# Editing an antibody Fv against a bacteriocin immunity protein

The target was the bacteriocin immunity protein of Weissella ceti: MKTEDVLTLIQESALGLDTKQYPNLAQIFITFYAEKDKNIQGALARLNYALGQYQWDNQFKGPDFISKIRLSIKQVQNVRHGVGMSAAMLPIWFGH

The starting Fv (heavy-chain residues prefixed H:, light-chain L:, target residues unprefixed, each chain numbered sequentially): VH: EVQLVESGGGLVQPGGSLRLSCATSGFKFKELHMSWVRQPPGKALEWLGFIIPKSTYETTEYSASVKGRFSISRDNSQSILYLQMNTLRAEDSATYYCARIDDVTFDEDYWGQGTSVTVSS VL: DIVMTQSPSSLAVSAGEKVTMSCKSSQSLYNSKNKKNLLAWYQQKPGQSPKLLIYWASTRYSGVPDRFTGSGSGTDFTLTINGVQAEDLAVYYCKQSLYAWTFGGGTKLELK

Co-folded model of the target and the binder:
Amino acid sequence: MKTEDVLTLIQESALGLDTKQYPNLAQIFITFYAEKDKNIQGALARLNYALGQYQWDNQFKGPDFISKIRLSIKQVQNVRHGVGMSAAMLPIWFGH
Amino acid sequence: EVQLVESGGGLVQPGGSLRLSCATSGFKFKELHMSWVRQPPGKALEWLGFIIPKSTYETTEYSASVKGRFSISRDNSQSILYLQMNTLRAEDSATYYCARIDDVTFDEDYWGQGTSVTVSS
Amino acid sequence: DIVMTQSPSSLAVSAGEKVTMSCKSSQSLYNSKNKKNLLAWYQQKPGQSPKLLIYWASTRYSGVPDRFTGSGSGTDFTLTINGVQAEDLAVYYCKQSLYAWTFGGGTKLELK
Repeated sequence: MKTEDVLTLIQESALGLDTKQYPNLAQIFITFYAEKDKNIQGALARLNYALGQYQWDNQFKGPDFISKIRLSIKQVQNVRHGVGMSAAMLPIWFGH
Repeated sequence: EVQLVESGGGLVQPGGSLRLSCATSGFKFKELHMSWVRQPPGKALEWLGFIIPKSTYETTEYSASVKGRFSISRDNSQSILYLQMNTLRAEDSATYYCARIDDVTFDEDYWGQGTSVTVSS
Repeated sequence: DIVMTQSPSSLAVSAGEKVTMSCKSSQSLYNSKNKKNLLAWYQQKPGQSPKLLIYWASTRYSGVPDRFTGSGSGTDFTLTINGVQAEDLAVYYCKQSLYAWTFGGGTKLELK
């Protein structure tokens, strides 16, 4: 899964959100969109953290798309981090 | 009557794999979170992870001690919970319990009898 | 991880006595969304599976006798048994469910 595919999923989920029923999720999306153009990978990591905290705070109840977004972010970020514990940052697979 | 019955435990060598099953009845399995907990002989309970009701995304959360080695899955049509254990170590030797998570309290309220796993040479 | 510390590790009392045991968490267990302390107490009798006794720090689970009382908030919690009976021989565990669930080390109750 590519970063562009994750962004499409986030956009579709945010557009379908009943913001009256889920004001805290709406705020999480607003924060993501305010940050994404500056640092997309940092914004995705913070979105994943915020959605995870939302799930724990709400006993893993809520819209089904939360889990799908979190899984999708993990897939993108696992490819970037590779197999080893390059601490946070060495995307060895690029060869760059 | 709520029932949970674990099976699939046994002896396994270090580095091996084992799959545990938890057969359930007497409740709406597909609507509830399900949990795995283990207990080494004479030691404390240790939560391993849980899986949410939605089968489409199979969202799971794991304890740090087993993340990357264990995976939880469910078959909602058969009301069976699974624990896949890979890269087993001696410290994984324990009684393994499945438990249902109460929808209101978010705590394990019904537990199986447990199945024993021993990892040794 | 939230570290759960129980004390004492064991105690022995006579039937009819009052027993108090402690559970301390490395951070507050208060959930502001549901306004509950997400602390549970479990009883495990010898050779048996654990049983839920108390949830939300102080609410008795269905069928739990009145002699079991949970109290505390934030980081400090107590399980009290008023008038211990022979059937209460068990190890008692606290568990937090705020995130990445962790159990305490247990308190073993023995009768003299």

All structures and outcomes here are likely but unconfirmed computational predictions, not measurements.

## Round 1

Editing L:Leu98 to Glu in CDR-L3 decreased predicted affinity. The leucine had only grazed the target's Trp56, whereas the glutamate put a negative charge near Asp57, where repulsion probably explained the loss. The starting design remained the incumbent.

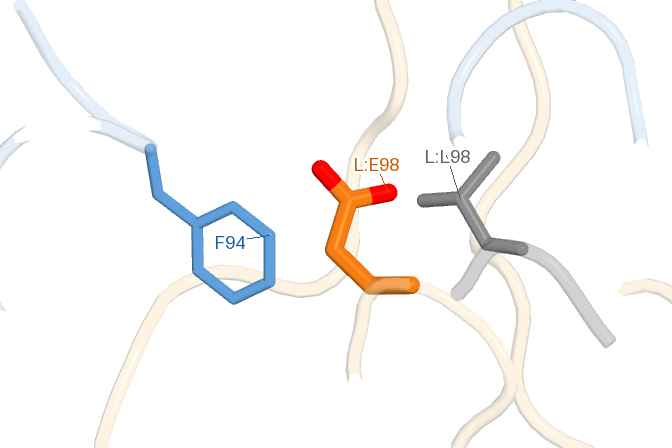
L:Leu98 to Glu with target Phe94, showing the old side chain in gray, the new in orange and the target in blue. Here and below, any dashes link polar atoms that lie close in one sampled model; the discussion ignores those that don't recur across predictions.

## Round 2

Together, H:Phe106 to Tyr in CDR-H3 and L:Trp101 to Met in CDR-L3 were predicted to be severely damaging. Both original rings had rested against Trp56, and the phenylalanine also met Gln59. The edited Fv could not be placed reliably, so no new contacts could be read. Disturbed aromatic packing was a plausible cause, but neither edit could be singled out.

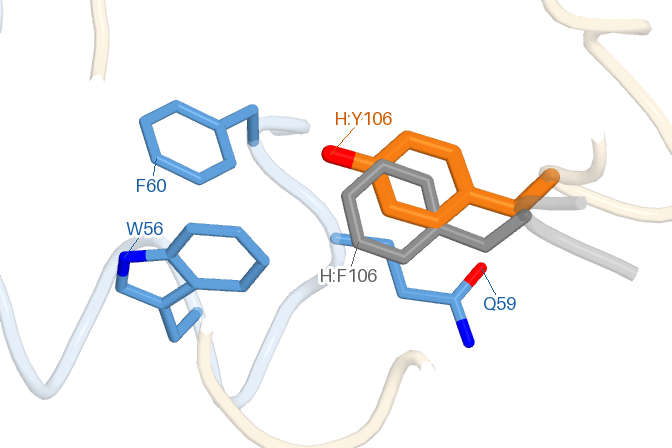
H:Phe106 to Tyr with target Trp56, Gln59 and Phe60.

## Round 3

H:Thr56 to Gln in CDR-H2, paired with L:Ala100 to Ser in CDR-L3, left predicted affinity essentially unchanged. Neither residue at H:56 made a lasting contact, and both at L:100 merely brushed Trp56. Gln59 gained a hydrogen bond from L:Asn34 while its backbone lost one to H:His33, perhaps an even trade. The pair was not kept.

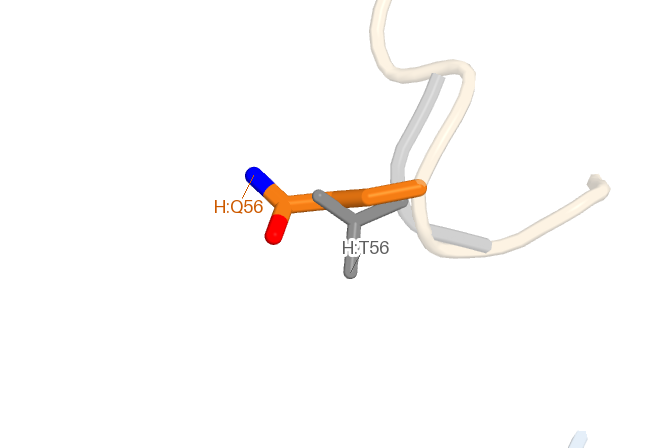
H:Thr56 to Gln, with the old binder overlaid on the new pose and no target residue near enough to draw.

## Round 4

H:Asp103 to Lys in CDR-H3 was predicted to be tolerated, without displacing the incumbent. The charge reversal removed a salt bridge to Lys61, but the hydrogen bond from the binder's backbone to that residue survived. The salt bridge apparently contributed little.

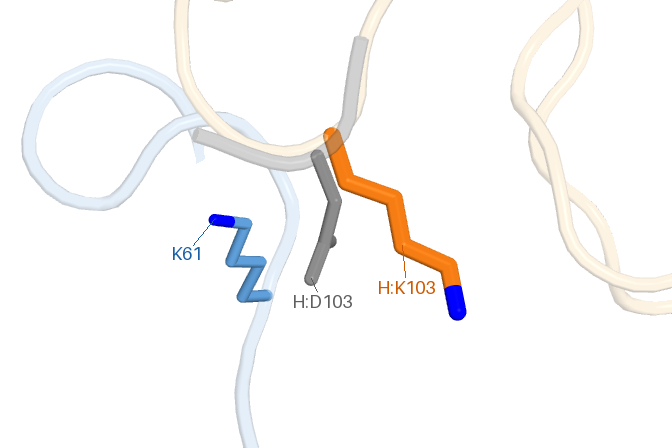
H:Asp103 to Lys with target Lys61.

## Round 5

With L:Asn31 to Phe and L:Asn34 to Lys, both in CDR-L1, the Fv was predicted to bind more weakly. The phenylalanine lay against Asp57 and Gln59 but could not reproduce the asparagine's hydrogen bond to the Asp57 backbone. L:Lys34 turned a faint contact with Gln59 into a hydrogen bond, and L:Lys33 gained one to Asn58, while H:His33 lost its bond to the Gln59 backbone. The lost backbone bonds may have outweighed the gains, though the edits were not separated.

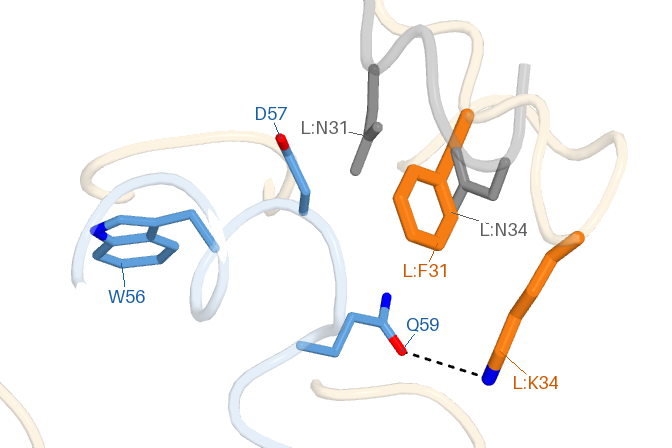
L:Asn31 to Phe and L:Asn34 to Lys with target Trp56, Asp57 and Gln59.

## Round 6

Predicted affinity held steady after L:Tyr99 to Phe in CDR-L3. Either ring sat against Trp56, suggesting that the hydroxyl added little. The incumbent kept its tyrosine.

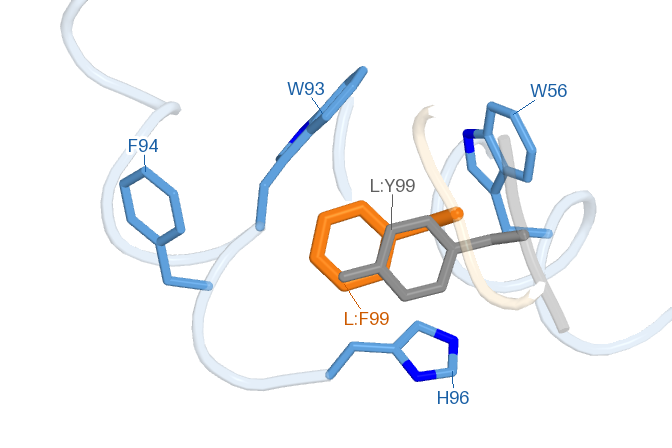
L:Tyr99 to Phe with target Trp56, Trp93, Phe94 and His96.

## Round 7

H:Phe106 to Gly caused a large decrease in predicted affinity. With the side chain gone, the contacts with Trp56 and Gln59 vanished, and a new hydrogen bond from L:Lys33 to Asn58 did not compensate. This lone edit marked the phenylalanine as important, probably for the surface it buried, although glycine may also have loosened the loop.

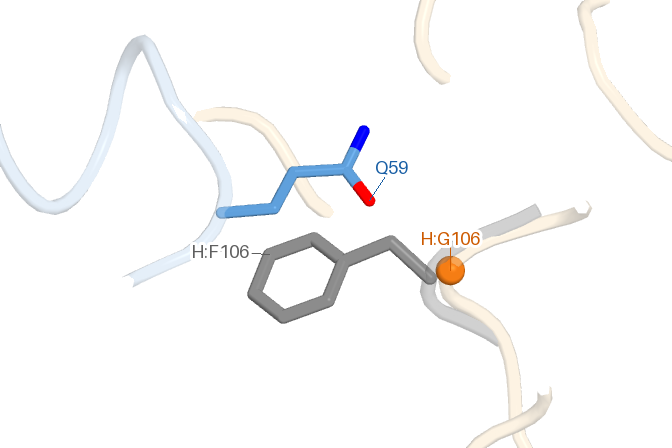
H:Phe106 to Gly with target Gln59, the old binder overlaid on the new pose.

## Round 8

H:Thr59 to Asn in CDR-H2 was predicted to be neutral. A hydrogen bond to Ser67 gave way to packing against Ser67 and Leu71. The Fv also moved, losing the H:His33 bond to the Gln59 backbone, the H:Asp103 salt bridge and the contact between H:Phe106 and Trp56. The contacts did not explain why this cost so little, and the incumbent stayed.

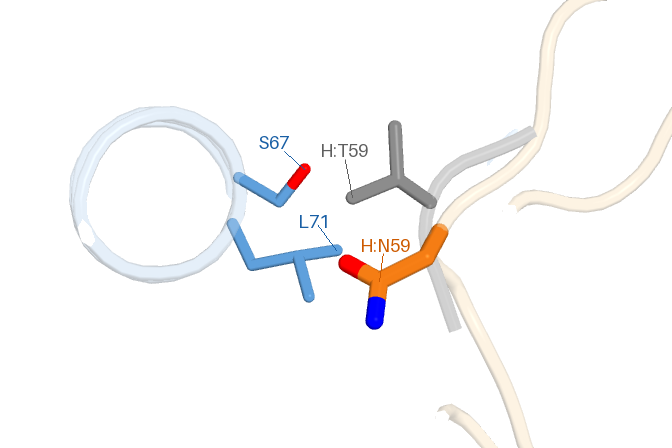
H:Thr59 to Asn with target Ser67 and Leu71, the old binder overlaid on the new pose.

## Round 9

Combining L:Asn34 to Gly with L:Ala100 to Pro was predicted to be damaging. Glycine gave up a light contact with Gln59, proline pressed more closely on Trp56 than alanine had, and the salt bridge from H:Asp103 to Lys61 disappeared. Since that bridge had seemed dispensable in round 4, altered loop flexibility from either edit was a likelier cause.

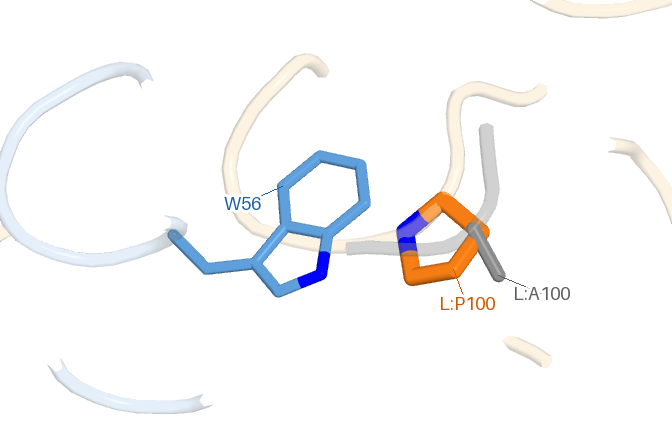
L:Ala100 to Pro with target Trp56.

## Round 10

The Fv carrying L:Trp101 to Ile was predicted to bind more weakly. Isoleucine still reached Trp56, so a hydrophobic contact alone was evidently not enough. The broad, flat indole probably fitted better or supported the neighboring loops.

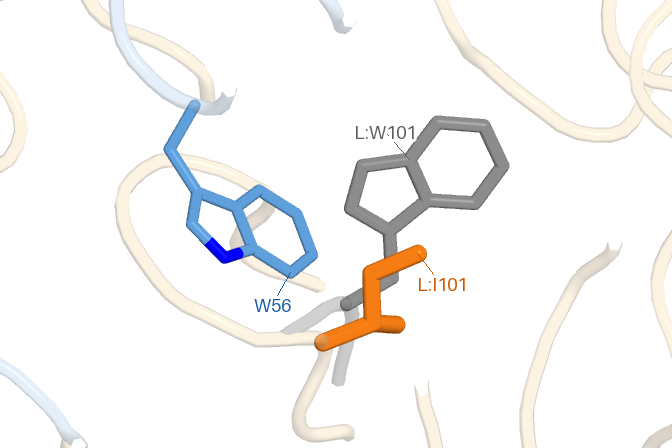
L:Trp101 to Ile with target Trp56.

## Round 11

Predicted affinity decreased sharply with H:Phe50 to Asn and H:Tyr57 to Phe in CDR-H2. H:Phe50 had lain against Trp56 and Phe60, whereas asparagine scarcely reached Trp56, and H:Phe57 did not keep the tyrosine's contact with Lys68. The Fv repositioned, and H:His33, H:Asp103 and H:Phe106 lost the same interactions as in round 8. That round had been neutral, which pointed toward the edited sites themselves, without showing which mattered more.

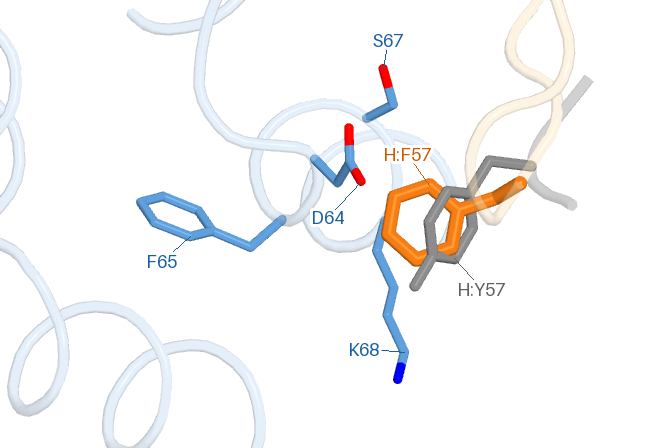
H:Tyr57 to Phe with target Asp64, Phe65, Ser67 and Lys68.

## Round 12

H:Lys54 to His in CDR-H2 was predicted to be tolerated. Histidine stayed against Asp64 but did not form the lysine's salt bridge, suggesting that this ion pair was also worth little. The starting design was still the incumbent.

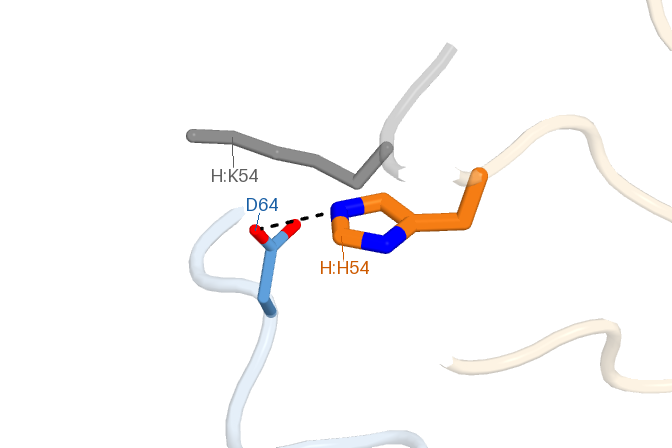
H:Lys54 to His with target Asp64.

## Round 13

H:Thr56 to Gln, this time with L:Lys33 to Thr in CDR-L1, increased predicted affinity, and the pair entered the incumbent. H:56 again had no stable contact. The lysine had skimmed Asn24 and Asp57, the threonine skimmed Asp57 and Asn58, and H:Tyr57 gained packing against Ser67. Round 3 hinted that the glutamine did little, but neither edit was tested alone, and these small contact changes did not clearly explain the gain.

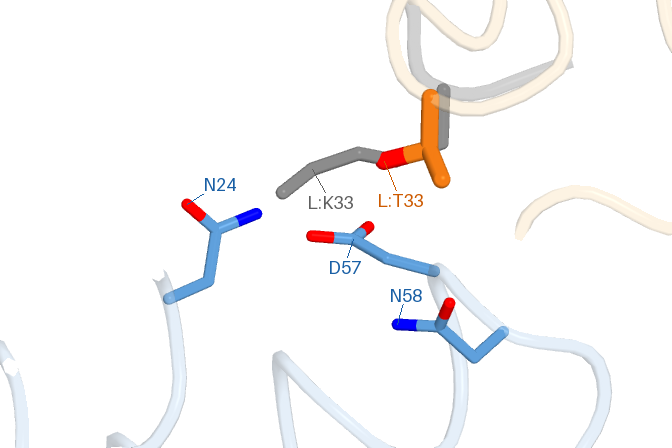
L:Lys33 to Thr with target Asn24, Asp57 and Asn58.

## Round 14

L:Tyr99 to Arg was predicted to be advantageous and was carried forward. As the Fv adjusted its position, arginine preserved the contact with Trp56 while adding a hydrogen bond to Gln53 and a salt bridge to Asp57. Its long side chain apparently supplied the packing that tyrosine and phenylalanine had offered, plus a complementary charge. This agreed with round 1, where an acid at the adjacent position had lowered predicted affinity.

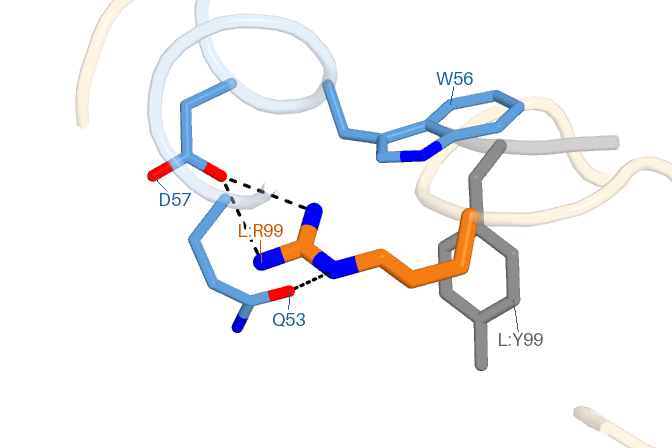
L:Tyr99 to Arg with target Gln53, Trp56 and Asp57.

## Round 15

After H:Ile52 to Leu in CDR-H2, the Fv was predicted to bind more tightly and became the incumbent. Both isomers contacted Phe60, but the surroundings changed. H:Gln56 gained a hydrogen bond to the Phe60 backbone and H:Tyr57 settled against Asp64, while the bonds from H:His33 to the Gln59 backbone and from H:Thr59 to Ser67 were lost. Moving the side chain's branch point may have let the loop seat better.

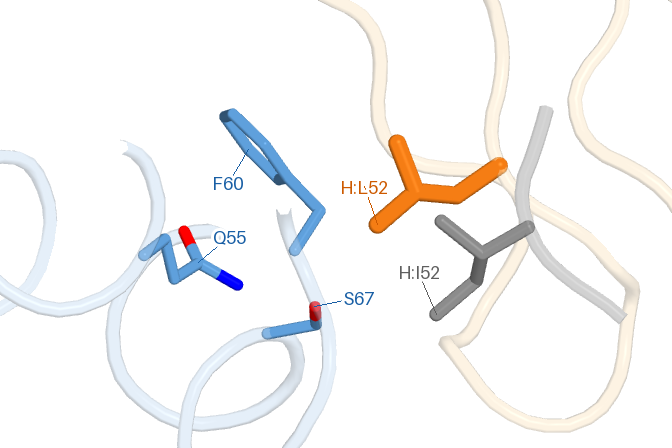
H:Ile52 to Leu with target Gln55, Phe60 and Ser67.

## Round 16

L:Thr33 to Ser made no appreciable difference to predicted affinity. Threonine had by now come to rest against Asp57, whereas serine only brushed Asp57 and Asn58. The methyl group seemed to matter little, and the incumbent was retained.

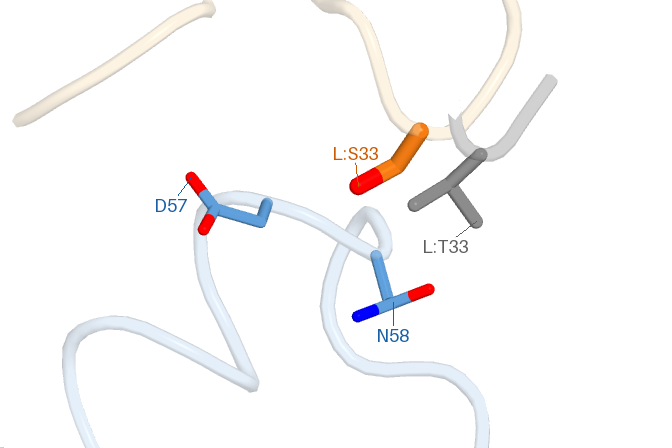
L:Thr33 to Ser with target Asp57 and Asn58.

## The final design

The best design was the round 15 incumbent, carrying H:Ile52 to Leu, H:Thr56 to Gln, L:Lys33 to Thr and L:Tyr99 to Arg. Its interface was modelled with confidence, and it was predicted to bind far more tightly than the starting Fv.

Its sequence was: VH: EVQLVESGGGLVQPGGSLRLSCATSGFKFKELHMSWVRQPPGKALEWLGFILPKSQYETTEYSASVKGRFSISRDNSQSILYLQMNTLRAEDSATYYCARIDDVTFDEDYWGQGTSVTVSS VL: DIVMTQSPSSLAVSAGEKVTMSCKSSQSLYNSTNKKNLLAWYQQKPGQSPKLLIYWASTRYSGVPDRFTGSGSGTDFTLTINGVQAEDLAVYYCKQSLRAWTFGGGTKLELK

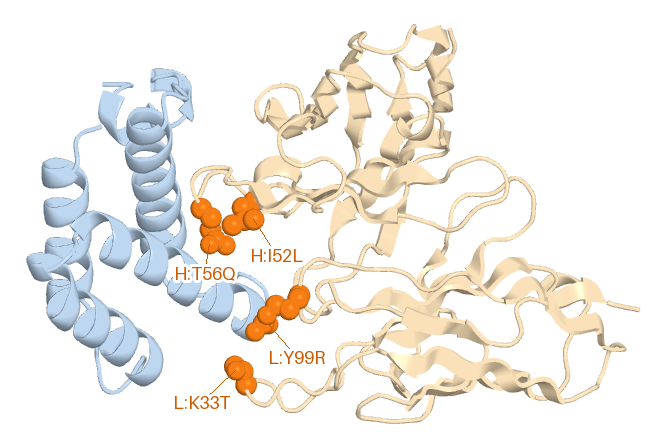
The final complex, with the target in pale blue, the binder in pale orange and the changed side chains as orange spheres.

## What the target wants from a binder

The predictions favored a largely aromatic pocket around the target's Trp56 and Phe60. H:Phe50 and H:Phe106 met both rings, L:Trp101 met Trp56, and leucine outdid isoleucine at H:52 against Phe60. Framework residue H:Glu61, never edited, touched both rings and formed a salt bridge with Arg70.

Around Asp57, the predictions favored arginine at L:99, which combined packing, charge pairing and a hydrogen bond to Gln53. Small polar residues suited the nearby CDR-L1, with L:Asn31 bonding to the Asp57 backbone, L:Asn34 to Gln59, and threonine or serine serving at L:33. On the heavy chain, H:Gln56 bonded to Ser67 and the Phe60 backbone, and H:Tyr57 covered Asp64, Ser67 and Lys68. Salt bridges to Lys61 and Asp64 appeared optional.

The predictions argued against an acid at L:98 beside Asp57 and against shrinking H:Phe106 or L:Trp101. On the weaker evidence of paired edits, they also discouraged replacing H:Phe50 with a small polar residue, putting a bulky ring at L:31, or introducing glycine at L:34 and proline at L:100.